Student: The target is an HTH cro/C1-type domain-containing protein from Actinomycetes.

Its sequence, possibly a single domain: MNEISIIDARERYDRNMDQLRALTAGELGQAVRRAREQRGLQQAELAERVGVTRMTVSRLERGEGVSMETAMRALSECGYEAVLVPKFSRVTVEGR

The starting minibinder: SDYWFALVPKADDGSYRITYDADDPVFTVYLEPDPDDPDILHLMVADRDGAERIASLPRDASLAALIDAAFAWLRRRERERQ

This is the structural model for those sequences.
């Protein structure tokens, strides 16, 4: 899986000309960690907001198995949403 | 037909401006609990025209299962558009 996480980046993309890809748990985990840190949250604070343990957040960020519900709630609490976007679209994100 | 699963800042709180320059639609992906079965979550996609339930998954399903279901739906959608 070579899907690109787009967090506060203005136009960062890695092109992948081959098609169906699976997002690796590792890539998602790193995106969650970056999003949490950008919000100034500790792992324990994110865990409390999601309703899980700090260890569960740590596992998610390391790319270890967690449920889809935990992963999606963690992203939402960090101010992010998941999208399906056509490859090679220009996606511009402007913020603070 | 070729899509990425991507993470973007939420646009709905007004803190960010997100612009998509794409010919095909962009879909937001989220989970919605089943009103009657606590062990089922529905996978939803939404665009400017509305939301659609594209799969129903066990609450404890993996993220990989969610992503697989999303791309299976994209493949079905592409077939129907031909």
């Amino acid at each position: 899986m070579n899907e690109i996480s787009i967090i506060d980046a203005r136009e960062r993309y890695d092109r992948n000309m081959d098609q169906l890809r699976a997002l690796t748990a590792g890539e998602l985990g790193q995106a969650v960690r970056r999003a949490r840190e950008q919000r100034g949250l500790q792992q324990a604070e994110l865990a409390e907001r999601v309703g899980v343990t700090r260890m569960t957040v740590s596992r998610l960020e390391r790319g270890e198995g967690v449920s889809m519900e935990t992963a999606m709630r963690a992203l939402s609490e960090c101010g992010y949403e998941a999208v399906l976007v056509p490859k090679f679209s220009r996606v511009t994100v402007e913020g603070r | 037909s070729d899509y990425w699963f991507a993470l973007v800042p939420k646009a709905d709180d007004g803190s960010y401006r997100i612009t998509y320059d794409a010919d095909d639609p962009v879909f937001t992906v989220y989970l919605e609990p089943d009103p009657d079965d606590p062990d089922i979550l529905h996978l939803m996609v939404a665009d400017r025209d509305g939301a659609e339930r594209i799969a129903s998954l066990p609450r404890d399903a993996s993220l990989a299962a969610l992503i697989d279901a999303a791309f299976a739906w994209l493949r079905r959608r592409e077939r129907e558009r031909q």

Tutor: All structures and binding outcomes here are computed predictions, not measurements.

Student: What do the binder replacements Y16V and T19S do in the first trial?

Tutor: They are expected to make little difference, so the starting design remains the current lead. Binder position 16 trades contact with target Val93 for Glu81. Binder Ser19 keeps the backbone hydrogen bond to target Thr92, which needs no particular side chain.

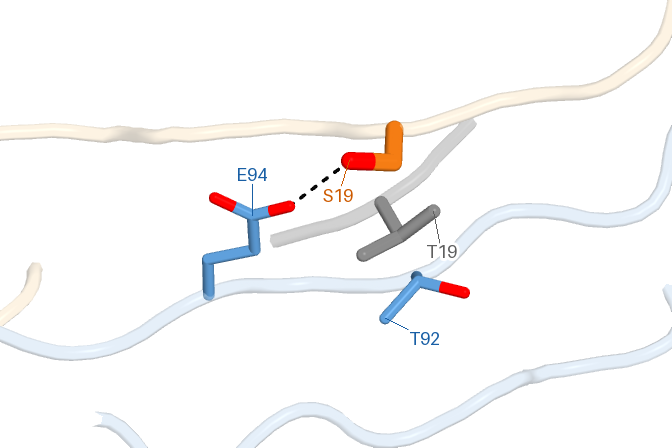
T19S near target Thr92 and Glu94, with the old side chain gray, the new one orange and target residues blue. These views use one predicted model apiece and draw its polar contacts as dashes; a bond that most other predictions lack is treated as absent in the text.

Student: What about F5W with I18V?

Tutor: This pair is expected to help, and both enter the current lead. In the binder's first strand, Trp5 retains phenylalanine's contacts with target Ala82 and Leu84 and also reaches Ala22 and Leu23. In its second strand, Val18 settles against target Val93, which isoleucine only grazed. The larger ring plausibly bridges two target segments, though either replacement could be responsible.

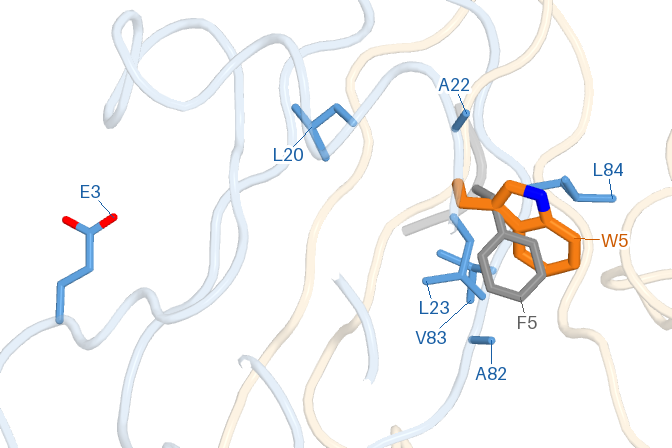
F5W among target Ala22, Leu23, Ala82 and Leu84.

Student: And adding A6Q, K10R, D13G and T19S?

Tutor: Together they are expected to help, so all four are carried forward. Binder Gln6 keeps alanine's backbone bond to target Val83, adds hydrogen bonds to the backbones of Met17 and Leu20, and touches Arg21, Val85 and Val91. Its amide may fasten that target helix beside the strands, but this trial cannot apportion credit. Binder Arg10 preserves lysine's bonds to target Ser76 and Gly79, while binder positions 13 and 19 change little in their contacts.

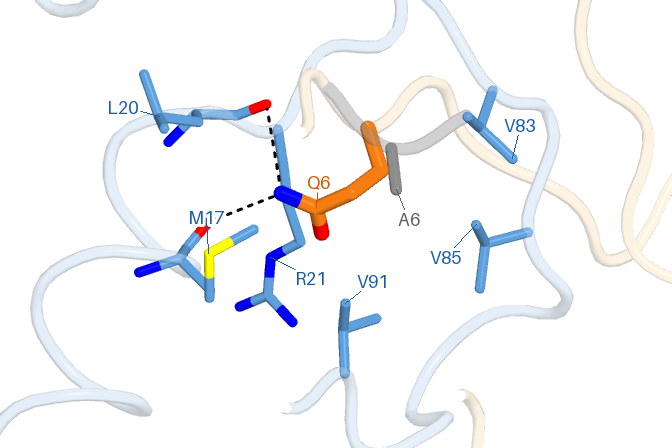
A6Q among target Met17, Leu20, Arg21 and Val83.

Student: How do S15A, Y20T, F27L and L63V fare?

Tutor: They are expected to hurt badly. Binder Val63, in the helix, no longer reaches target Ala71. Removing the binder's rings at 20 and 27 costs packing against target Val83, Leu84 and Val85. The backbone bonds at binder positions 15, 27 and 63 survive, suggesting that thinner hydrophobic packing is the problem.

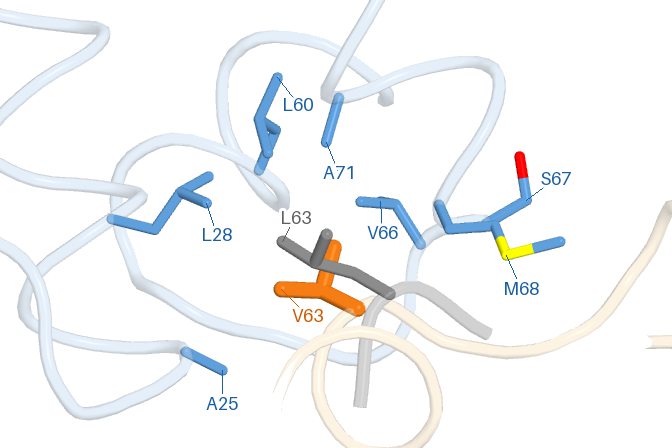
L63V near target Ala25, Leu28, Val66 and Ala71.

Student: What happens with Q6A and F27Y?

Tutor: That combination is expected to hurt greatly. Binder Tyr27 meets target Leu84 much as phenylalanine does, but binder Ala6 retains only the backbone bond to target Val83. Losing the amide's links to target Met17 and Leu20 seems the likelier cause.

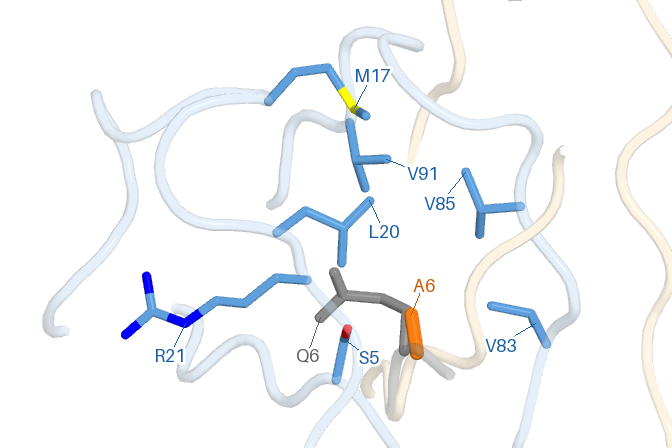
Q6A beside target Met17, Leu20 and Val83.

Student: And L7Y, F27M, R59F and I67T?

Tutor: These are expected to hurt severely. Binder Leu7 sits among target Leu28, Ala31, Val32, Leu75 and Ala82; tyrosine, perhaps too bulky, loses Ala31, Val32 and a backbone bond to Leu20. Binder Phe59 gives up the salt bridge to target Glu69, and binder Thr67 leaves target Thr24 and Ala25. Binder Met27 still holds target Leu84.

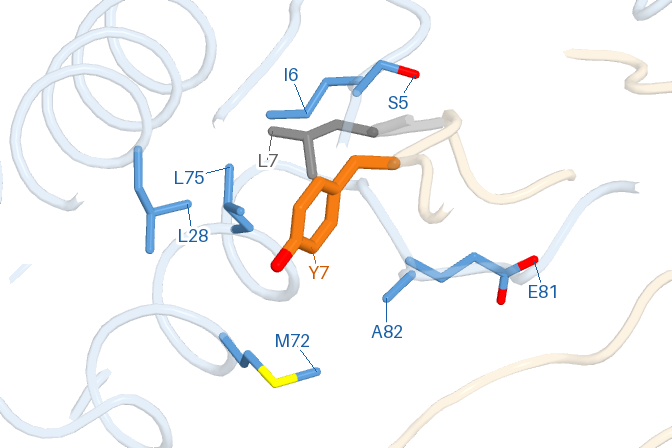
L7Y among target Leu28, Leu75 and Ala82.

Student: What comes of Y3Q with P58W?

Tutor: They are expected to hurt a great deal, and the binder cannot be placed reliably. In the current lead, Tyr3 lies along target Leu84, Val85 and Pro86, while binder Pro58 only brushes target Met68. Losing the tyrosine ring might matter, but the new contacts are unknown.

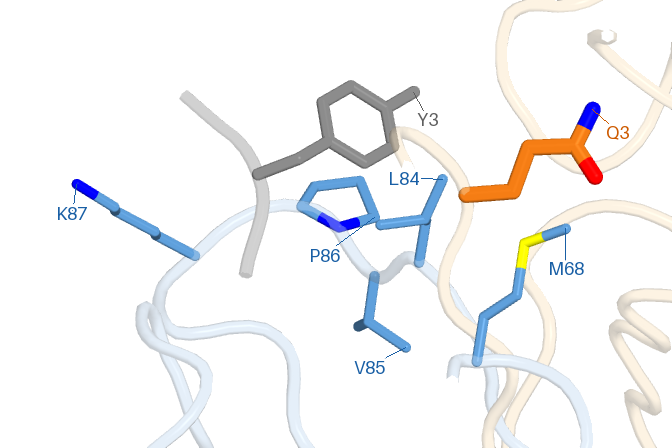
Y3Q overlaid on the earlier design's pose, near target Leu84, Val85 and Pro86.

Student: How about W5V and F71L?

Tutor: Both together are expected to hurt substantially. Binder Val5 keeps target Leu84 but loses Ala22 and Ala82, and binder Leu71 lacks phenylalanine's contact with target Leu23. The smaller side chains probably cannot span the distance to that target loop.

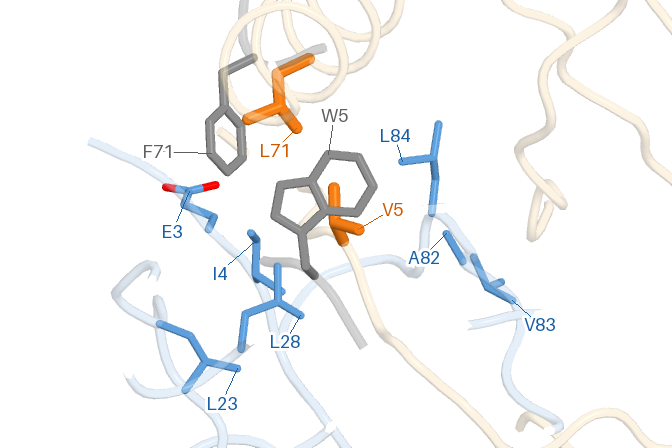
W5V and F71L near target Leu23, Ala82 and Leu84.

Student: What does the trial of V8L and L57A show?

Tutor: It is expected to hurt considerably. Binder Leu8 gains contact with target Val83 and Val91, but binder Ala57 hardly reaches target Met68, which leucine covered. Binder Gln6 also loses its bonds to target Met17 and Leu20, so added bulk nearby may disturb more than it supplies.

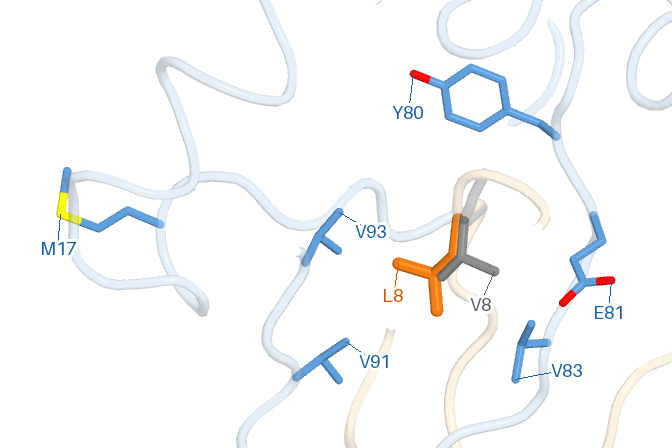
V8L near target Glu81, Val83 and Val91.

Student: And L31F with L74A?

Tutor: The pair is expected to hurt. Binder Phe31, in the third strand, touches the same target residues as leucine, Met68 and Met72. In the binder helix, Ala74 falls away from target Leu84, as does binder Phe27. Poorer cover of that leucine may be responsible, although binder Trp73 moves into contact with it.

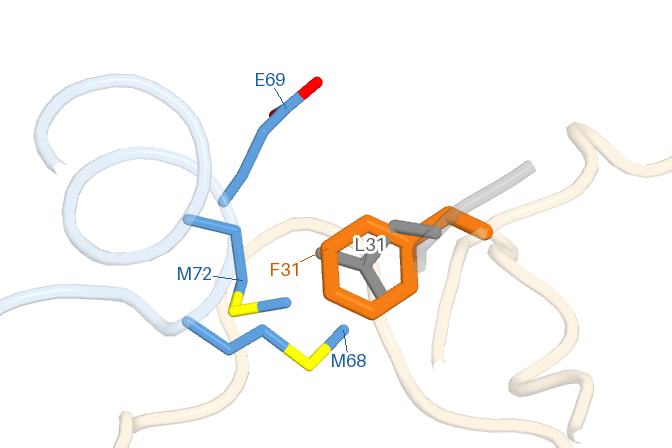
L31F beside target Met68, Glu69 and Met72.

Student: What follows from L66N and I67E?

Tutor: Expect these to hurt markedly. In the binder helix, Asn66 keeps target Met68 but loses Met72, and binder Glu67 loses isoleucine's contacts with target Thr24 and Ala25. Polar groups are costly to bury without partners, which probably makes them a poor match for this largely nonpolar surface.

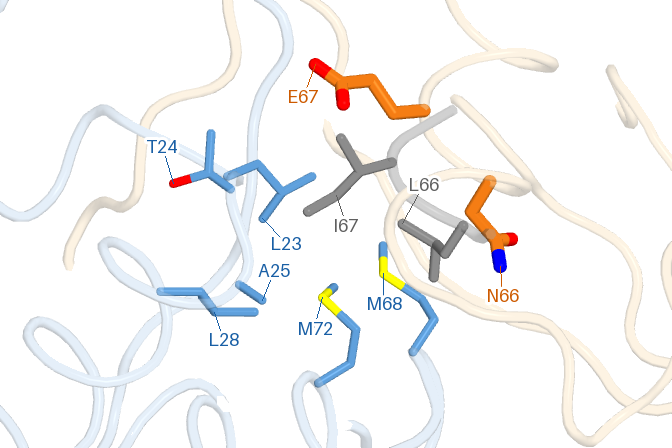
I67E and L66N near target Thr24, Ala25, Met68 and Met72.

Student: What about P9W, D24Y, L57F and A61V?

Tutor: The set is expected to hurt heavily, with no trustworthy arrangement of the complex. In the current lead, Pro9 rests against target Tyr80 and Val93, and binder Leu57 and Ala61 against target Met68. Larger residues might crowd these sites, but there are no dependable new contacts to check.

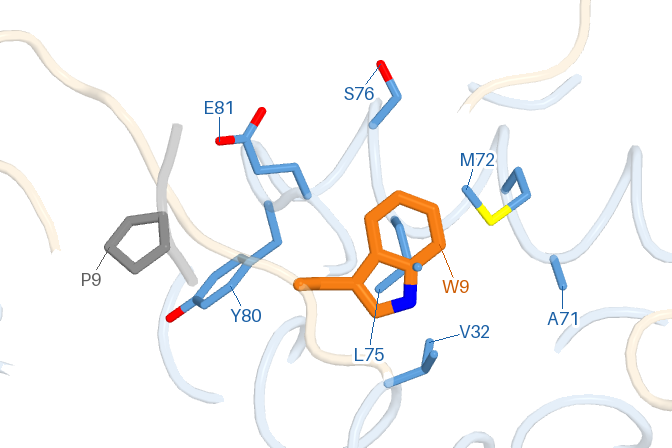
P9W overlaid on the earlier design's pose, near target Leu75, Ser76 and Tyr80.

Student: How do Q6M and Y16Q compare with the current lead?

Tutor: They are expected to hurt. Binder Met6 still touches target Met17, Val85 and Val91, but its side chain cannot donate glutamine's hydrogen bonds. Binder Gln16 loses tyrosine's hydrogen bond and packing with target Arg39. Either loss could explain the result.

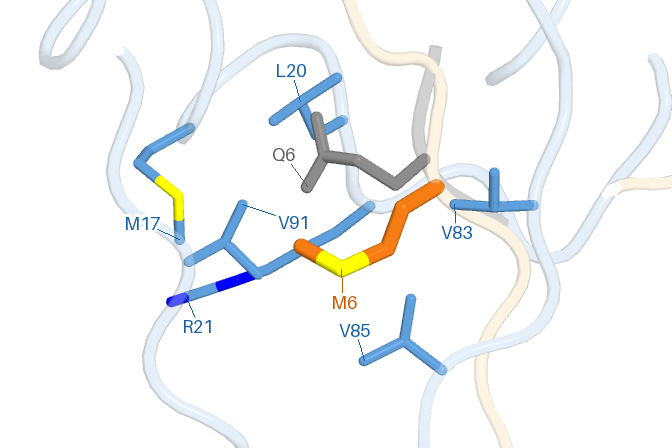
Q6M among target Met17, Leu20, Val85 and Val91.

Student: And S19Y with D24V?

Tutor: Predicted binding is essentially unchanged, and neither is kept. Binder Tyr19 adds contact with target Glu94 while retaining the backbone bond to Thr92. Binder Val24, in a loop, settles against target Pro86 and Ser89. These additions bring no evident benefit, perhaps because other contacts slip.

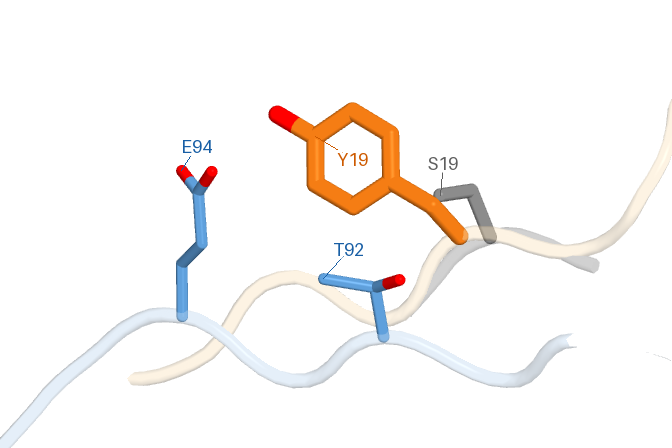
S19Y beside target Thr92 and Glu94.

Student: What do R17A and D21E do?

Tutor: They look neutral, so the current lead stands. Binder Ala17 loses the salt bridge to target Glu94, and binder Glu21 adds packing against target Arg90. Both keep their backbone bonds, suggesting that strand pairing matters more here than that salt bridge.

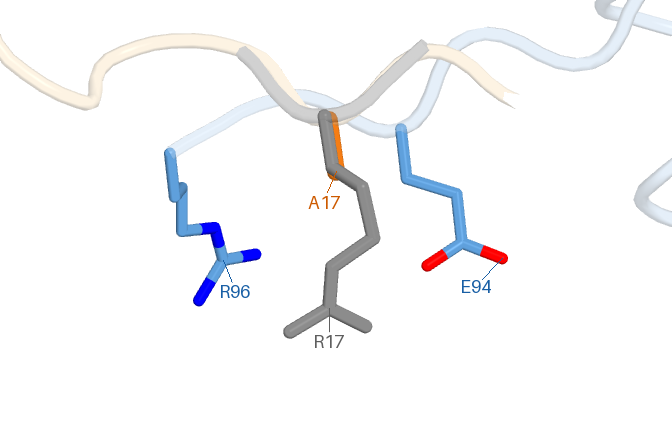
R17A near target Glu94 and Arg96.

Student: How does L7K with A61I turn out?

Tutor: It is expected to hurt sharply, and no reliable binding pose emerges. Lysine would put a charge into the hydrophobic target pocket that binder Leu7 fills. Isoleucine might crowd the spot where binder Ala61 bonds to the backbone of target Met68. Both explanations rest on the old contacts alone.

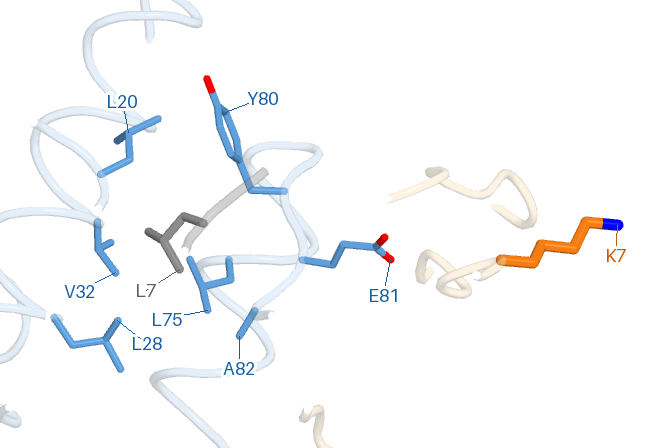
L7K overlaid on the earlier design's pose, among target Leu28, Val32, Leu75 and Ala82.

Student: What about Q6A with S15G?

Tutor: These replacements are expected to hurt. Binder Gly15 preserves the backbone bond to target Arg96, whereas binder Ala6 again loses the links to target Met17 and Leu20. The neighboring binder Trp5 and Leu7 also lose backbone bonds to target Ala22 and Leu20, so glutamine may organize this whole stretch.

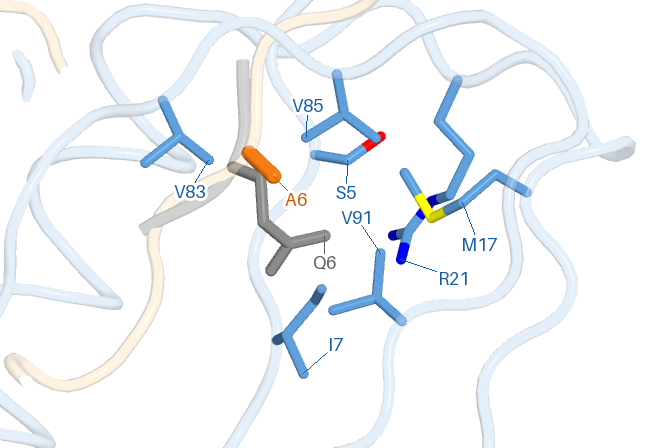
Q6A near target Met17, Arg21 and Val83.

Student: And L57F with L74E?

Tutor: This is expected to hurt as well. Binder Phe57 maintains leucine's contact with target Met68, but binder Glu74 leaves target Leu84. Alanine at 74 lost that contact too, consistent with a preference for a sizable hydrophobic residue, though neither replacement appears alone.

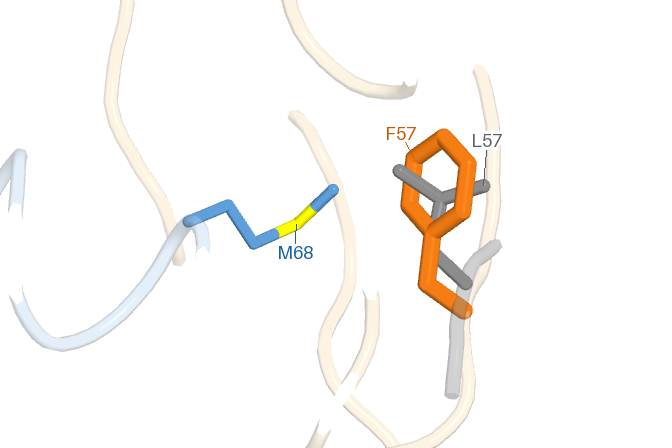
L57F beside target Met68.

Student: What happens with Q6T, V18T, A22L and F27H?

Tutor: They are expected to hurt greatly. Binder Thr6 keeps the backbone bond to target Val83 but is apparently too short to bond with Met17 and Leu20. Binder Thr18 only skims target Val93, which valine packed against. Binder Leu22 and His27 retain their contacts with target Pro86 and Leu84, respectively.

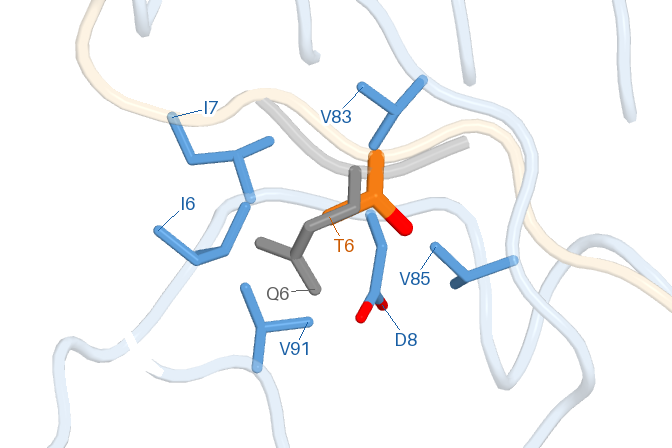
Q6T with the old binder overlaid on the new pose, near target Ile6, Val83 and Val85.

Student: Which design comes out best overall?

Tutor: The one from the third trial, carrying F5W, A6Q, K10R, D13G, I18V and T19S. It is predicted to bind far better than the starting design.

Its sequence: SDYWWQLVPRADGGSYRVSYDADDPVFTVYLEPDPDDPDILHLMVADRDGAERIASLPRDASLAALIDAAFAWLRRRERERQ

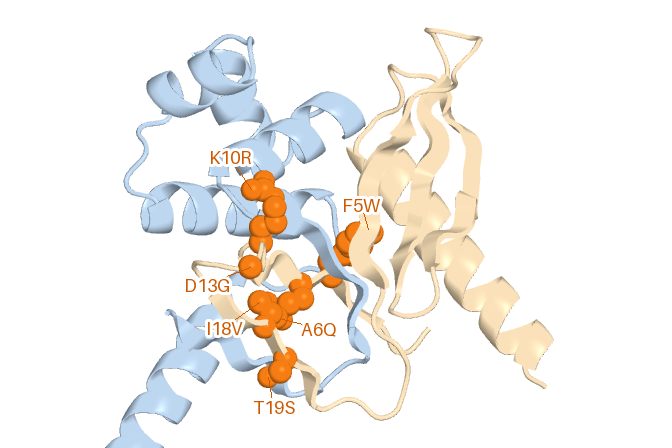
The whole final complex, with the target pale blue, the binder pale orange and side chains that differ from the start as orange spheres.

Student: So what does this target want from a binder?

Tutor: The predictions favor binder strands that pair with the target's backbone along Glu81 to Val85 and Arg90 to Glu94. On the first strand, they favor a large aromatic at 5 reaching target Ala22, glutamine at 6 bonding to target Met17 and Leu20, and leucine at 7 filling the pocket around target Leu28 and Leu75.

They also favor hydrophobic cover: binder Leu57 and Leu66 on target Met68, binder Leu63 and Ile67 around target Ala25, and binder Phe27 and Leu74 on target Leu84. Binder positions 17, 19 and 21 appear tolerant, provided their backbone pairing survives.

Because the replacements come in groups, these individual preferences are inferences. The predictions argue against removing the amide at 6, shrinking the hydrophobic anchors, or putting polar or charged side chains at 7, 66, 67 and 74.